The starting design is a nanobody (VHH) of 122 residues, directed at the flagellar protein FlhE from Gammaproteobacteria. All structures and shifts in binding described here are computed, and none has been checked by measurement.

Target: MLTNKSTNYALTIPVLGPVPAGSVITSVNYSWNLSTLPSGLTVSLCHDTTATCVNVTSSKNGSVSNFNGLDANKKFIYVFRVSGSGSIFPVAYGMSDQVIVNYN

Starting design: QVQLVESGGGSVQAGGSLRLSCAASGSIFSIYAAGWYRQAPGKQRELVAAINSKGSTDYADFVKGRFTISRDNAKNTVYLQMNSLKPEDTAVYYCKAAIRLSRDSPYLELYWGQGTQVTVSS

The predicted pose of the binder on its target:
């Protein structure tokens, strides 16, 4: 749930199932959704830490190659932020968020 | 490892009361903001009530005046007092929280609880 502007909200998507050691990413399919889309919303998808991110604000669903070659055995993080000051009204809360990692 | 654990659900007659609790377990610095959500079978999950770090509250129109959200920061727990319950309040109730794991973290971590069933009989 997003209640305040100028605040970073992180959602961790853990690695599920066995991924062989040494596997590298070949593509990432993502999906995110919020109950409302506040003006000034930014959504980033990050690999392992918030240092390596792709802006995914423009589409709730997509495929990206920006993480190709990175370790497939790392978590992903969604970061939500609404620019400005004060409260977010109505409160924006997550509906369904997914990351599907393809690897070899 | 942080978990949100809901409790206090159950069955009551129409007009009755229940108090839901959502306790954050594990090592955290604080609950920044929290909310209660509900989902009836075949319906979308919807916000019931929210509370921010300053104690300001927000309620869905359908529960205004009957439910009260509150928090106990010392116990890392959020409550929903539900009075004057109606059969249409029957749903699984979920806690969600934005949690600051450490004092200096620039990020708030988002967690859902597992849900607790509330059933209101006419």
């Amino acid at each position: 749930m997003l209640t305040n502007k100028s605040t970073n909200y992180a959602l961790t998507i853990p690695v599920l199932g066995p991924v062989p050691a040494g596997s590298v990413i070949t593509s990432v399919n993502y999906s995110w959704n919020l109950s409302t889309l506040p003006s000034g919303l930014t959504v980033s998808l990050c690999h392992d830490t918030t240092a390596t991110c792709v802006n995914v604000t423009s589409s709730k669903n997509g495929s990206v190659s920006n993480f190709n070659g990175l370790d497939a055995n790392k978590k992903f993080i969604y970061v939500f932020r609404v620019s400005g000051s004060g409260s977010i009204f109505p409160v924006a809360y997550g509906m369904s968020d997914q990351v599907i990692v393809n690897y070899n | 490892q942080v978990q949100l654990v809901e409790s206090g659900g159950g069955s009551v007659q129409a007009g009755g009361s229940l108090r839901l609790s959502c306790a954050a377990s594990g090592s955290i610095f604080s609950i920044y903001a929290a909310g209660w959500y509900r989902q009836a079978p075949g319906k979308q999950r919807e916000l019931v009530a929210a509370i921010n770090s300053k104690g300001s509250t927000d309620y869905a129109d359908f529960v205004k005046g009957r439910f009260t959200i509150s928090r106990d920061n010392a116990k890392n727990t959020v409550y929903l007092q539900m009075n004057s319950l109606k059969p249409e309040d029957t749903a699984v109730y979920y806690c969600k929280a934005a949690i600051r794991l450490s004092r200096d973290s620039p990020y708030l971590e988002l967690y859902w609880g597992q849900g607790t069933q509330v059933t209101v009989s006419s």

Residues are numbered sequentially along each chain, not by an antibody scheme. The binder's CDR3 runs alongside a target strand: Leu108 forms backbone hydrogen bonds with target Asn8 and Ala10, and Leu110 with Ala10. Binder Tyr107 lies against target Asn8, Ala10, Thr50 and Val79. CDR1 covers the target's N-terminus, while framework residues Tyr37, Arg45 and Leu47 meet target Tyr93. Every change below is made in the binder, on the best design so far.

## Design 1

Does Leu110→Glu leave the binder's affinity intact?

Result: No, predicted affinity drops. Leu110 rests on target Tyr9, Ala10 and Leu11, and with glutamate the complex cannot be modelled reliably. In this setting, a charge may be a poor substitute for that hydrophobic contact.

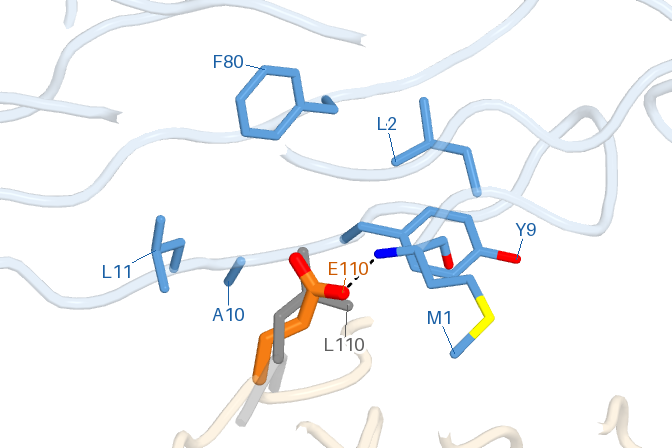
Leu110→Glu near target Tyr9, Ala10 and Leu11, with the old side chain gray, the new one orange and target residues blue. Here and below, any dashes link polar atoms that lie close in one sampled model; the text follows the consensus of the predictions, so the two can differ.

## Design 2

Does Ala34→Phe + Asp58→Phe + Leu110→Val reduce affinity for the target?

Result: Yes, predicted affinity falls sharply. The binding position becomes uncertain. Two bulky rings replace residues that only graze the target, and valine shortens the side chain facing target Leu11. Any of the three could be responsible.

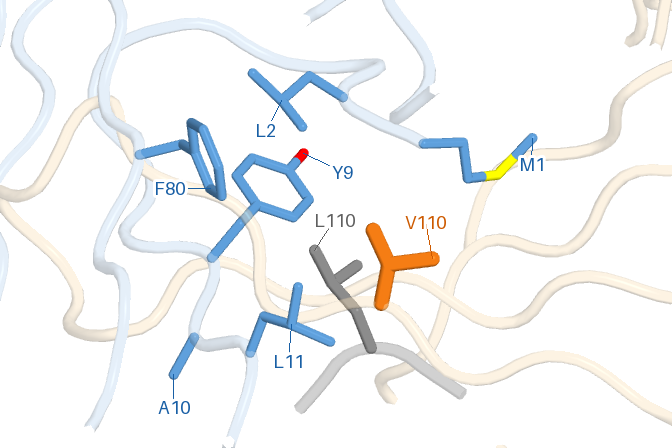
Leu110→Val, laid onto the earlier design's pose, near target Tyr9 and Leu11.

## Design 3

Is the Tyr32→Asn variant a stronger binder than the best design so far?

Result: Yes, it is predicted to be stronger, and Asn32 is carried forward. The CDR1 tyrosine lay against target Asn4, whereas asparagine just brushes Thr3. Binder Ala50 gains contact with target Tyr93 and Leu110 with target Phe80, although Tyr37 loses target Met1 and Leu47 loses its hydrogen bond to Tyr93. The smaller side chain may let the binder settle differently.

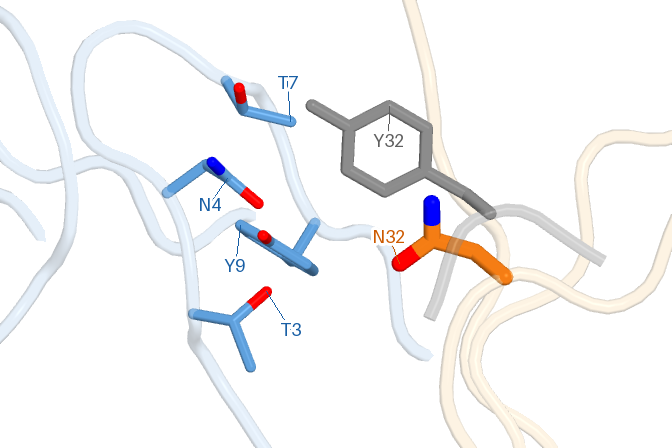
Tyr32→Asn beside target Thr3 and Asn4.

## Design 4

Does affinity survive Ala50→Pro + Asp58→Gly + Lys96→Arg?

Result: No, computed affinity drops steeply. No dependable placement emerges. In CDR2, Ala50 contacts target Tyr93 and Asp58 hydrogen-bonds to it, while Lys96 in CDR3 is marginal. Proline and glycine may disturb both the CDR2 backbone and its hold on Tyr93.

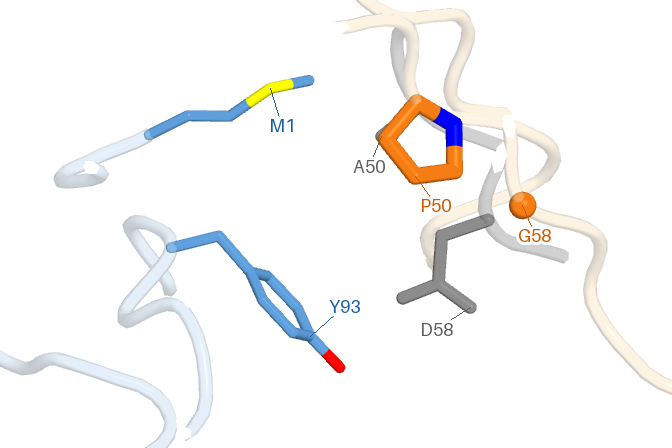
Ala50→Pro + Asp58→Gly near target Met1 and Tyr93.

## Design 5

Does Ala33→Val + Asp58→Asn + Tyr107→Leu weaken binding?

Result: Yes, predicted binding is much weaker. The model cannot place this variant with confidence. Leucine lacks the ring and hydroxyl with which Tyr107 covers target Val79 and bonds to target Thr50. The other changes alter contacts with target Met1 and Tyr93, so the cause is unresolved.

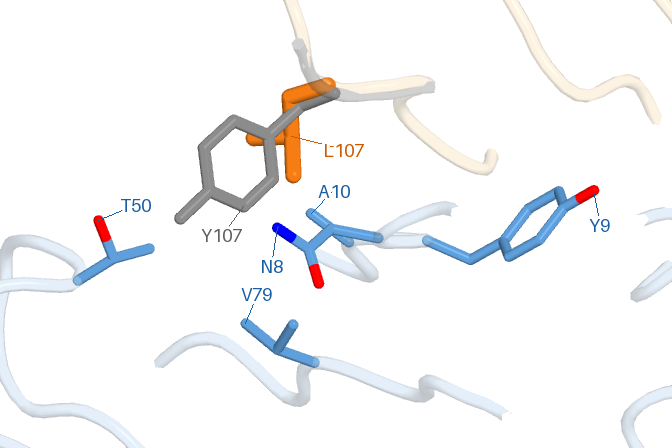
Tyr107→Leu near target Asn8, Thr50 and Val79.

## Design 6

Does Leu108→Tyr make a stronger binder?

Result: No, it is predicted to be weaker. Like leucine, tyrosine lies against target Thr7 and Tyr9 and keeps the backbone bonds to Asn8 and Ala10. The contacts do not explain the decline.

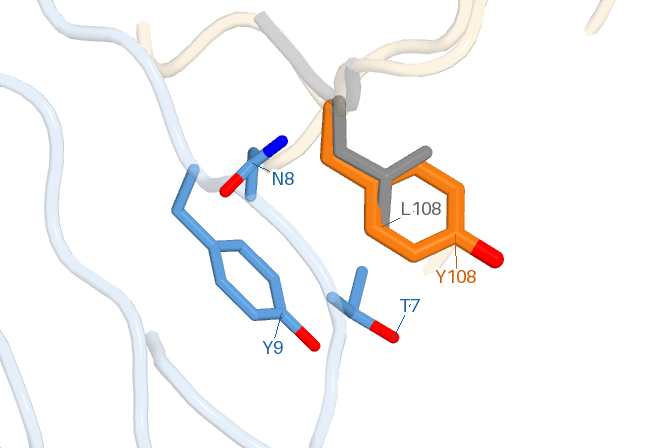
Leu108→Tyr beside target Thr7, Asn8 and Tyr9.

## Design 7

Does Ala98→Leu + Tyr107→Phe + Glu109→Gln leave affinity intact?

Result: No, predicted affinity drops heavily. How the chains meet is now unclear. Phenylalanine cannot make Tyr107's hydrogen bond to target Thr50, which may matter. However, leucine also adds bulk beside target Tyr9, and glutamine removes a charge near target Ala10 and Thr12.

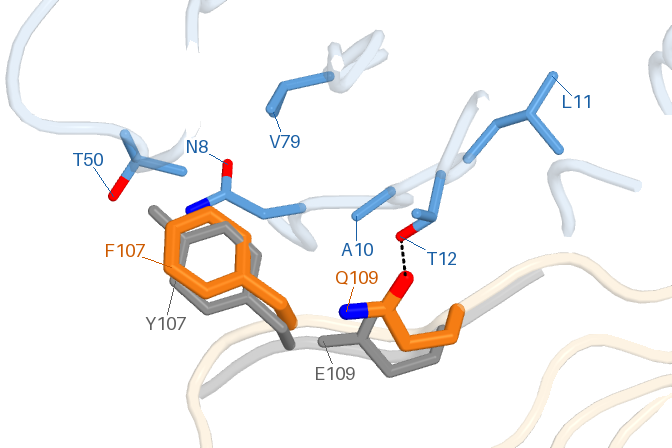
Tyr107→Phe + Glu109→Gln near target Ala10, Thr12, Thr50 and Val79.

## Design 8

Does Ala98→Met + Pro106→Tyr + Leu110→Ile reduce affinity?

Result: Yes, modelled affinity is far lower. No trustworthy complex results. Ala98 and Leu110 both contact target Tyr9, and Pro106 grazes target Asn8. Losing the rigid proline while reshaping two packing side chains may unsettle CDR3.

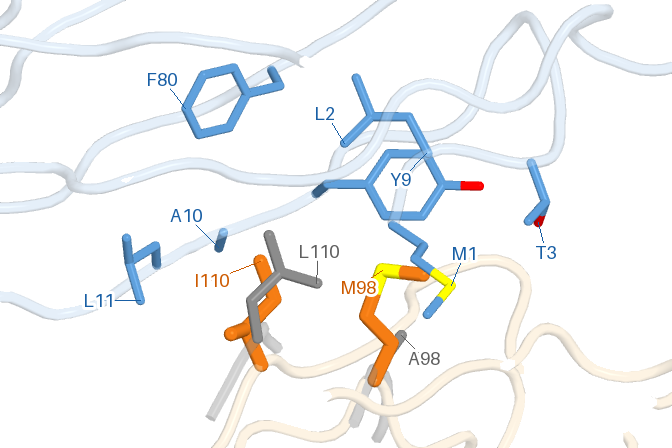
Leu110→Ile + Ala98→Met near target Tyr9, Leu11 and Phe80.

## Design 9

Is the Ala33→Ser + Gly35→Asn variant a stronger binder?

Result: Yes, it is predicted to be stronger, and both changes are kept. Ser33 preserves alanine's contact with target Met1. Gly35 only skimmed Met1, but Asn35 reaches target Tyr93, and binder Tyr37 gains a hydrogen bond to the backbone of target Gly94. Small polar groups seem to suit these loops, though neither change is tested alone.

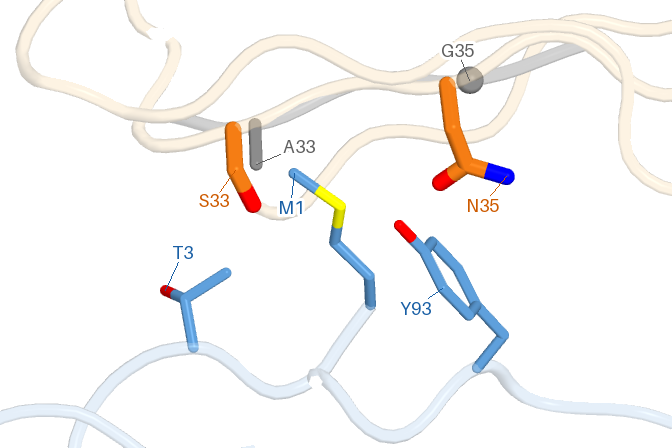
Ala33→Ser + Gly35→Asn near target Met1, Thr3 and Tyr93.

## Design 10

Is affinity preserved with Ser53→Asp + Ser56→Asn + Leu110→Glu?

Result: No, predicted affinity falls a long way. Positions 53 and 56 in CDR2 make no lasting target contact before or after. Glu110 keeps the backbone bond to target Ala10, still contacts Tyr9 and Leu11, and adds a hydrogen bond to the Met1 backbone. The contacts leave so large a loss unexplained, though two added negative charges might contribute.

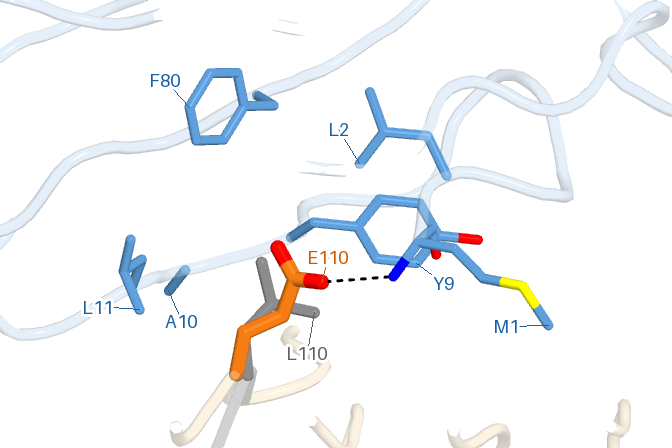
Leu110→Glu near target Met1, Tyr9, Ala10 and Leu11.

## Design 11

Does Ala98→Phe + Leu108→Tyr lower affinity?

Result: Yes, predicted affinity decreases. Phe98 extends alanine's contact with target Tyr9 to Met1 and Leu2, and Tyr108 keeps leucine's contacts. Binder Asn32 gains hydrogen bonds to target Thr3, Asn4 and Tyr9. Against this, Leu110 stops packing against target Tyr9 and Ala10, and Tyr37 loses its bond to target Gly94. The losses may outweigh the gains.

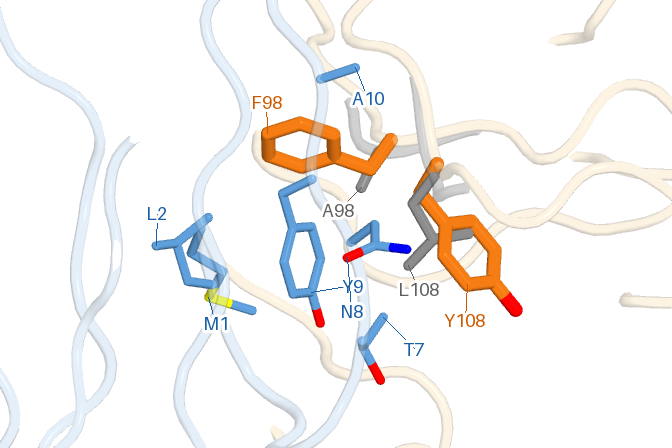
Leu108→Tyr + Ala98→Phe near target Met1, Leu2, Thr7 and Tyr9.

## Design 12

Does Asn35→Gly + Leu108→Tyr + Glu109→Trp give a stronger binder?

Result: No, it is computed to be weaker. Trp109 lies against target Ala10 and Ile77, where glutamate only grazed Ala10, and binder Asp58 gains a hydrogen bond to target Tyr93. Yet Gly35 gives up asparagine's contact with Tyr93, and Tyr108, unfavorable alone in design 6, adds no contact. These two may mask a benefit from tryptophan.

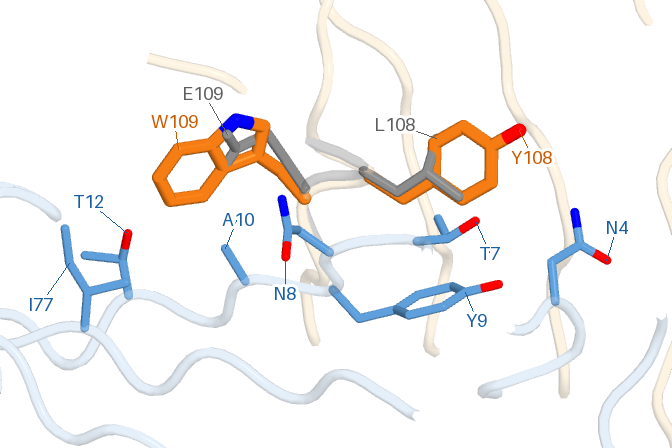
Leu108→Tyr + Glu109→Trp near target Thr7, Tyr9, Ala10 and Ile77.

## Design 13

Does Glu109→Gln + Leu110→Tyr leave affinity intact?

Result: No, predicted affinity drops greatly. The binder's placement becomes doubtful. Glu109 has little contact to lose, whereas Leu110 fits against target Tyr9, Ala10 and Leu11. A ring may be too large there, although glutamine cannot be ruled out as the cause.

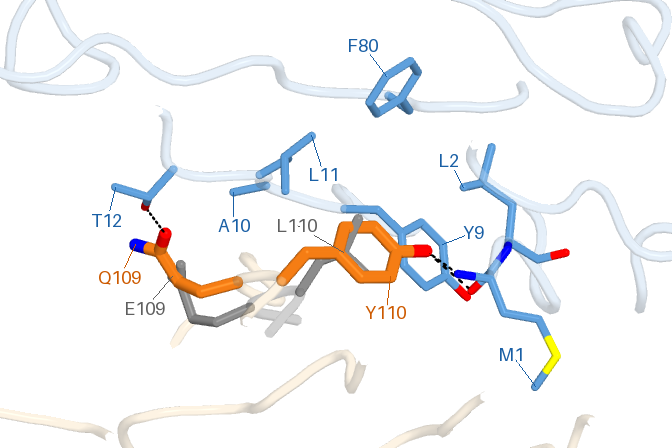
Leu110→Tyr + Glu109→Gln near target Tyr9, Ala10, Leu11 and Thr12.

## Design 14

Does Ser33→Val + Ala50→Leu + Asn52→Trp reduce affinity?

Result: Yes, expected affinity is much lower. No convincing binding arrangement appears. All three original residues sit at or near target Met1, and Ala50 also contacts target Tyr93. Enlarging them together probably crowds the target's N-terminus.

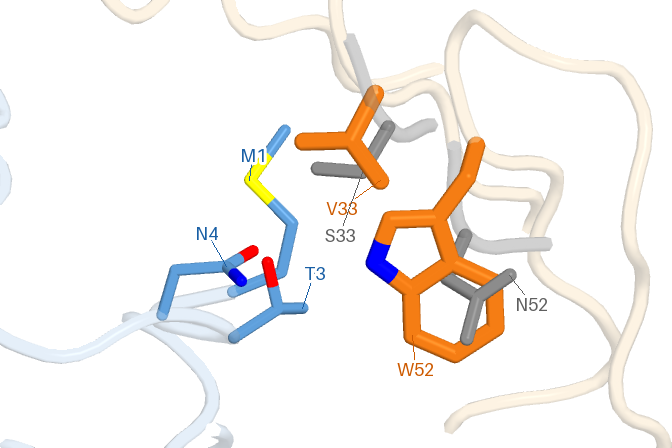
Ser33→Val + Asn52→Trp near target Met1, Thr3 and Asn4.

## Design 15

Is the Ala98→Phe + Leu108→Tyr + Glu109→Trp variant a stronger binder?

Result: Yes, it is predicted to be stronger, and all three changes are carried forward. Phe98 again covers target Met1, Leu2 and Tyr9, and binder Asn32, Tyr37 and Leu110 gain and lose the same contacts as in design 11. Tyr108 keeps its backbone bonds but leaves target Tyr9. The only sequence difference from design 11 is Trp109, so it earns the credit in this setting. Its broad ring spans target Ala10, Thr12 and Ile77, plausibly burying surface that glutamate left open.

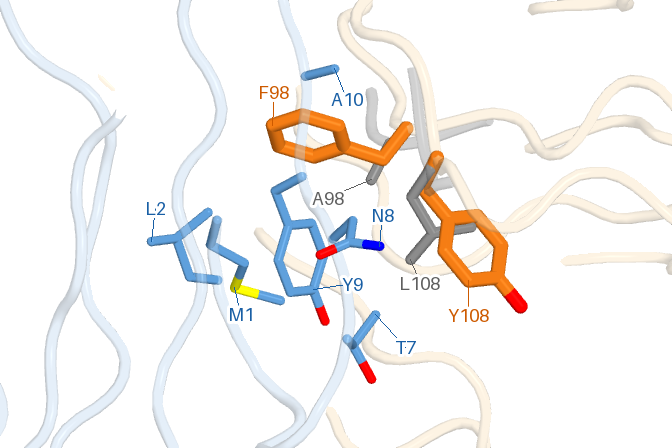
Leu108→Tyr + Ala98→Phe beside target Met1, Leu2, Thr7 and Tyr9.

## Design 16

Does affinity hold up under Ser33→Thr + Ile51→Thr + Tyr108→Pro?

Result: No, predicted affinity plunges. The modelled complex is unreliable. Proline has no backbone NH, so it likely disrupts the pairing of position 108 with target Asn8 and Ala10. Threonine may also disturb Ser33's hydrogen bond to the target Met1 backbone, while Ile51 has only a glancing contact.

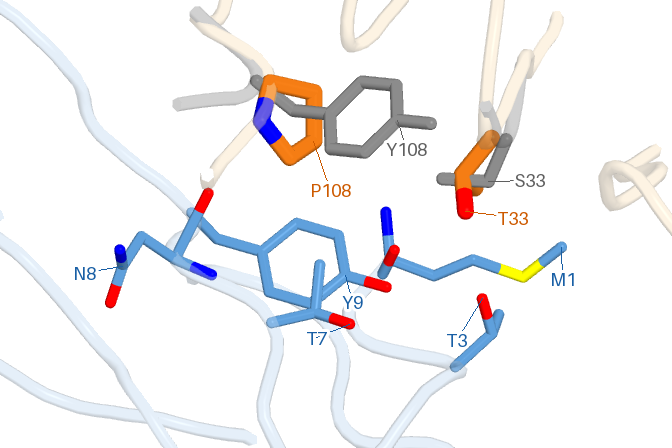
Tyr108→Pro + Ser33→Thr, laid onto the earlier design's pose, near target Met1, Thr7 and Asn8.

## Design 17

Does Phe98→Trp + Pro106→Ile + Tyr107→Phe weaken binding?

Result: Yes, computed binding is far weaker. The binder has no clear position. Tryptophan may overfill the space by target Met1, Leu2 and Tyr9. Isoleucine replaces a proline whose backbone bonds to target Asn8, and phenylalanine removes the hydroxyl bonded to target Thr50. These effects cannot be separated.

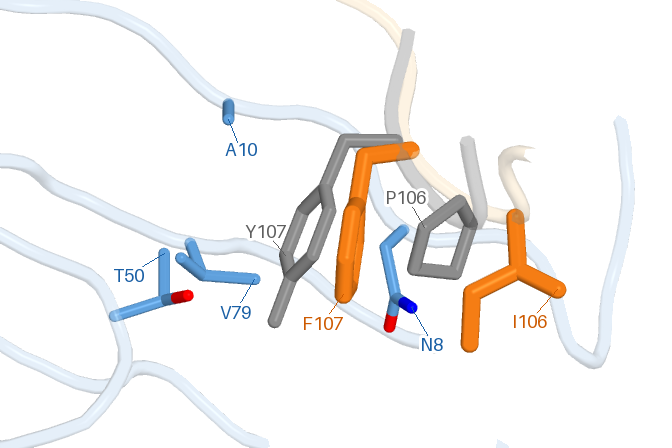
Tyr107→Phe + Pro106→Ile, laid onto the earlier design's pose, near target Asn8, Thr50 and Val79.

## Design 18

Is the Ser53→Asn + Ser56→Arg + Leu110→Glu variant a stronger binder?

Result: Yes, it is predicted to be stronger, and all three changes are kept. Asn53 brushes target Thr3 as well as Asn4, and Arg56 makes no lasting contact. Binder Trp109 trades target Thr12 for Thr50. Glu110 retains leucine's backbone bond to target Ala10 and its contact with Leu11. Unlike in designs 1 and 10, leucine has already stopped packing against target Tyr9, so replacing it may cost less. The contacts do not clearly explain the gain itself.

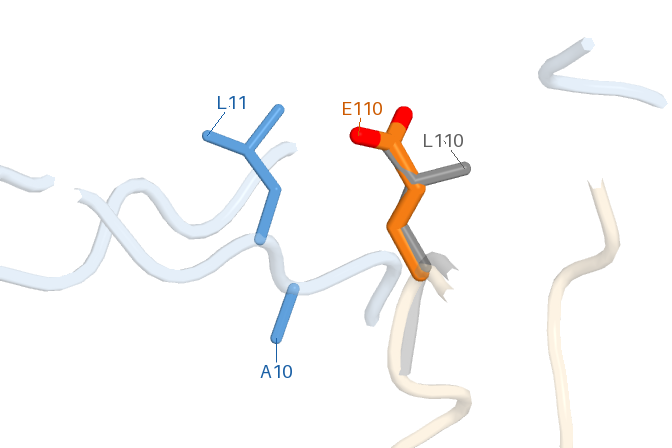
Leu110→Glu beside target Ala10 and Leu11.

## The best design overall

Design 18 is the best overall. It has a confidently modelled interface and is predicted to bind far better than the starting design.

Final design: QVQLVESGGGSVQAGGSLRLSCAASGSIFSINSANWYRQAPGKQRELVAAINNKGRTDYADFVKGRFTISRDNAKNTVYLQMNSLKPEDTAVYYCKAFIRLSRDSPYYWEYWGQGTQVTVSS

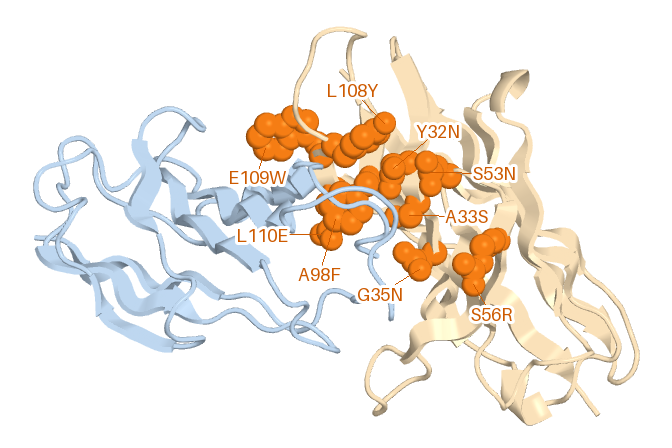
The whole final complex, with the target pale blue, the binder pale orange and side chains that differ from the start as orange spheres.

## What FlhE wants from a binder

The predictions favor a CDR3 whose backbone pairs with target Asn8 and Ala10 through binder positions 106, 108 and 110. Around that pairing they favor aromatic side chains: Tyr107 over target Thr50 and Val79, Trp109 over target Ala10, Thr50 and Ile77, and Phe98 over target Met1, Leu2 and Tyr9. Context matters, since Phe98 and Tyr108 are favored only alongside Trp109. Position 110 needs to reach target Leu11, with glutamate favored only in the final combination.

At the target's N-terminus, the predictions favor small polar residues. Binder Asn32 bonds to target Asn4 and Tyr9, while Ser33 and Asn35 bond to the target Met1 backbone. Binder Leu47 and a compact Ala50 provide nonpolar contact with target Tyr93.

The predictions argue against proline at 108, bulk around binder positions 33, 50 and 52, replacing Pro106 or Tyr107, and valine, isoleucine or tyrosine at 110. Each of these warnings comes from designs with several changes, so none is pinned to a single residue.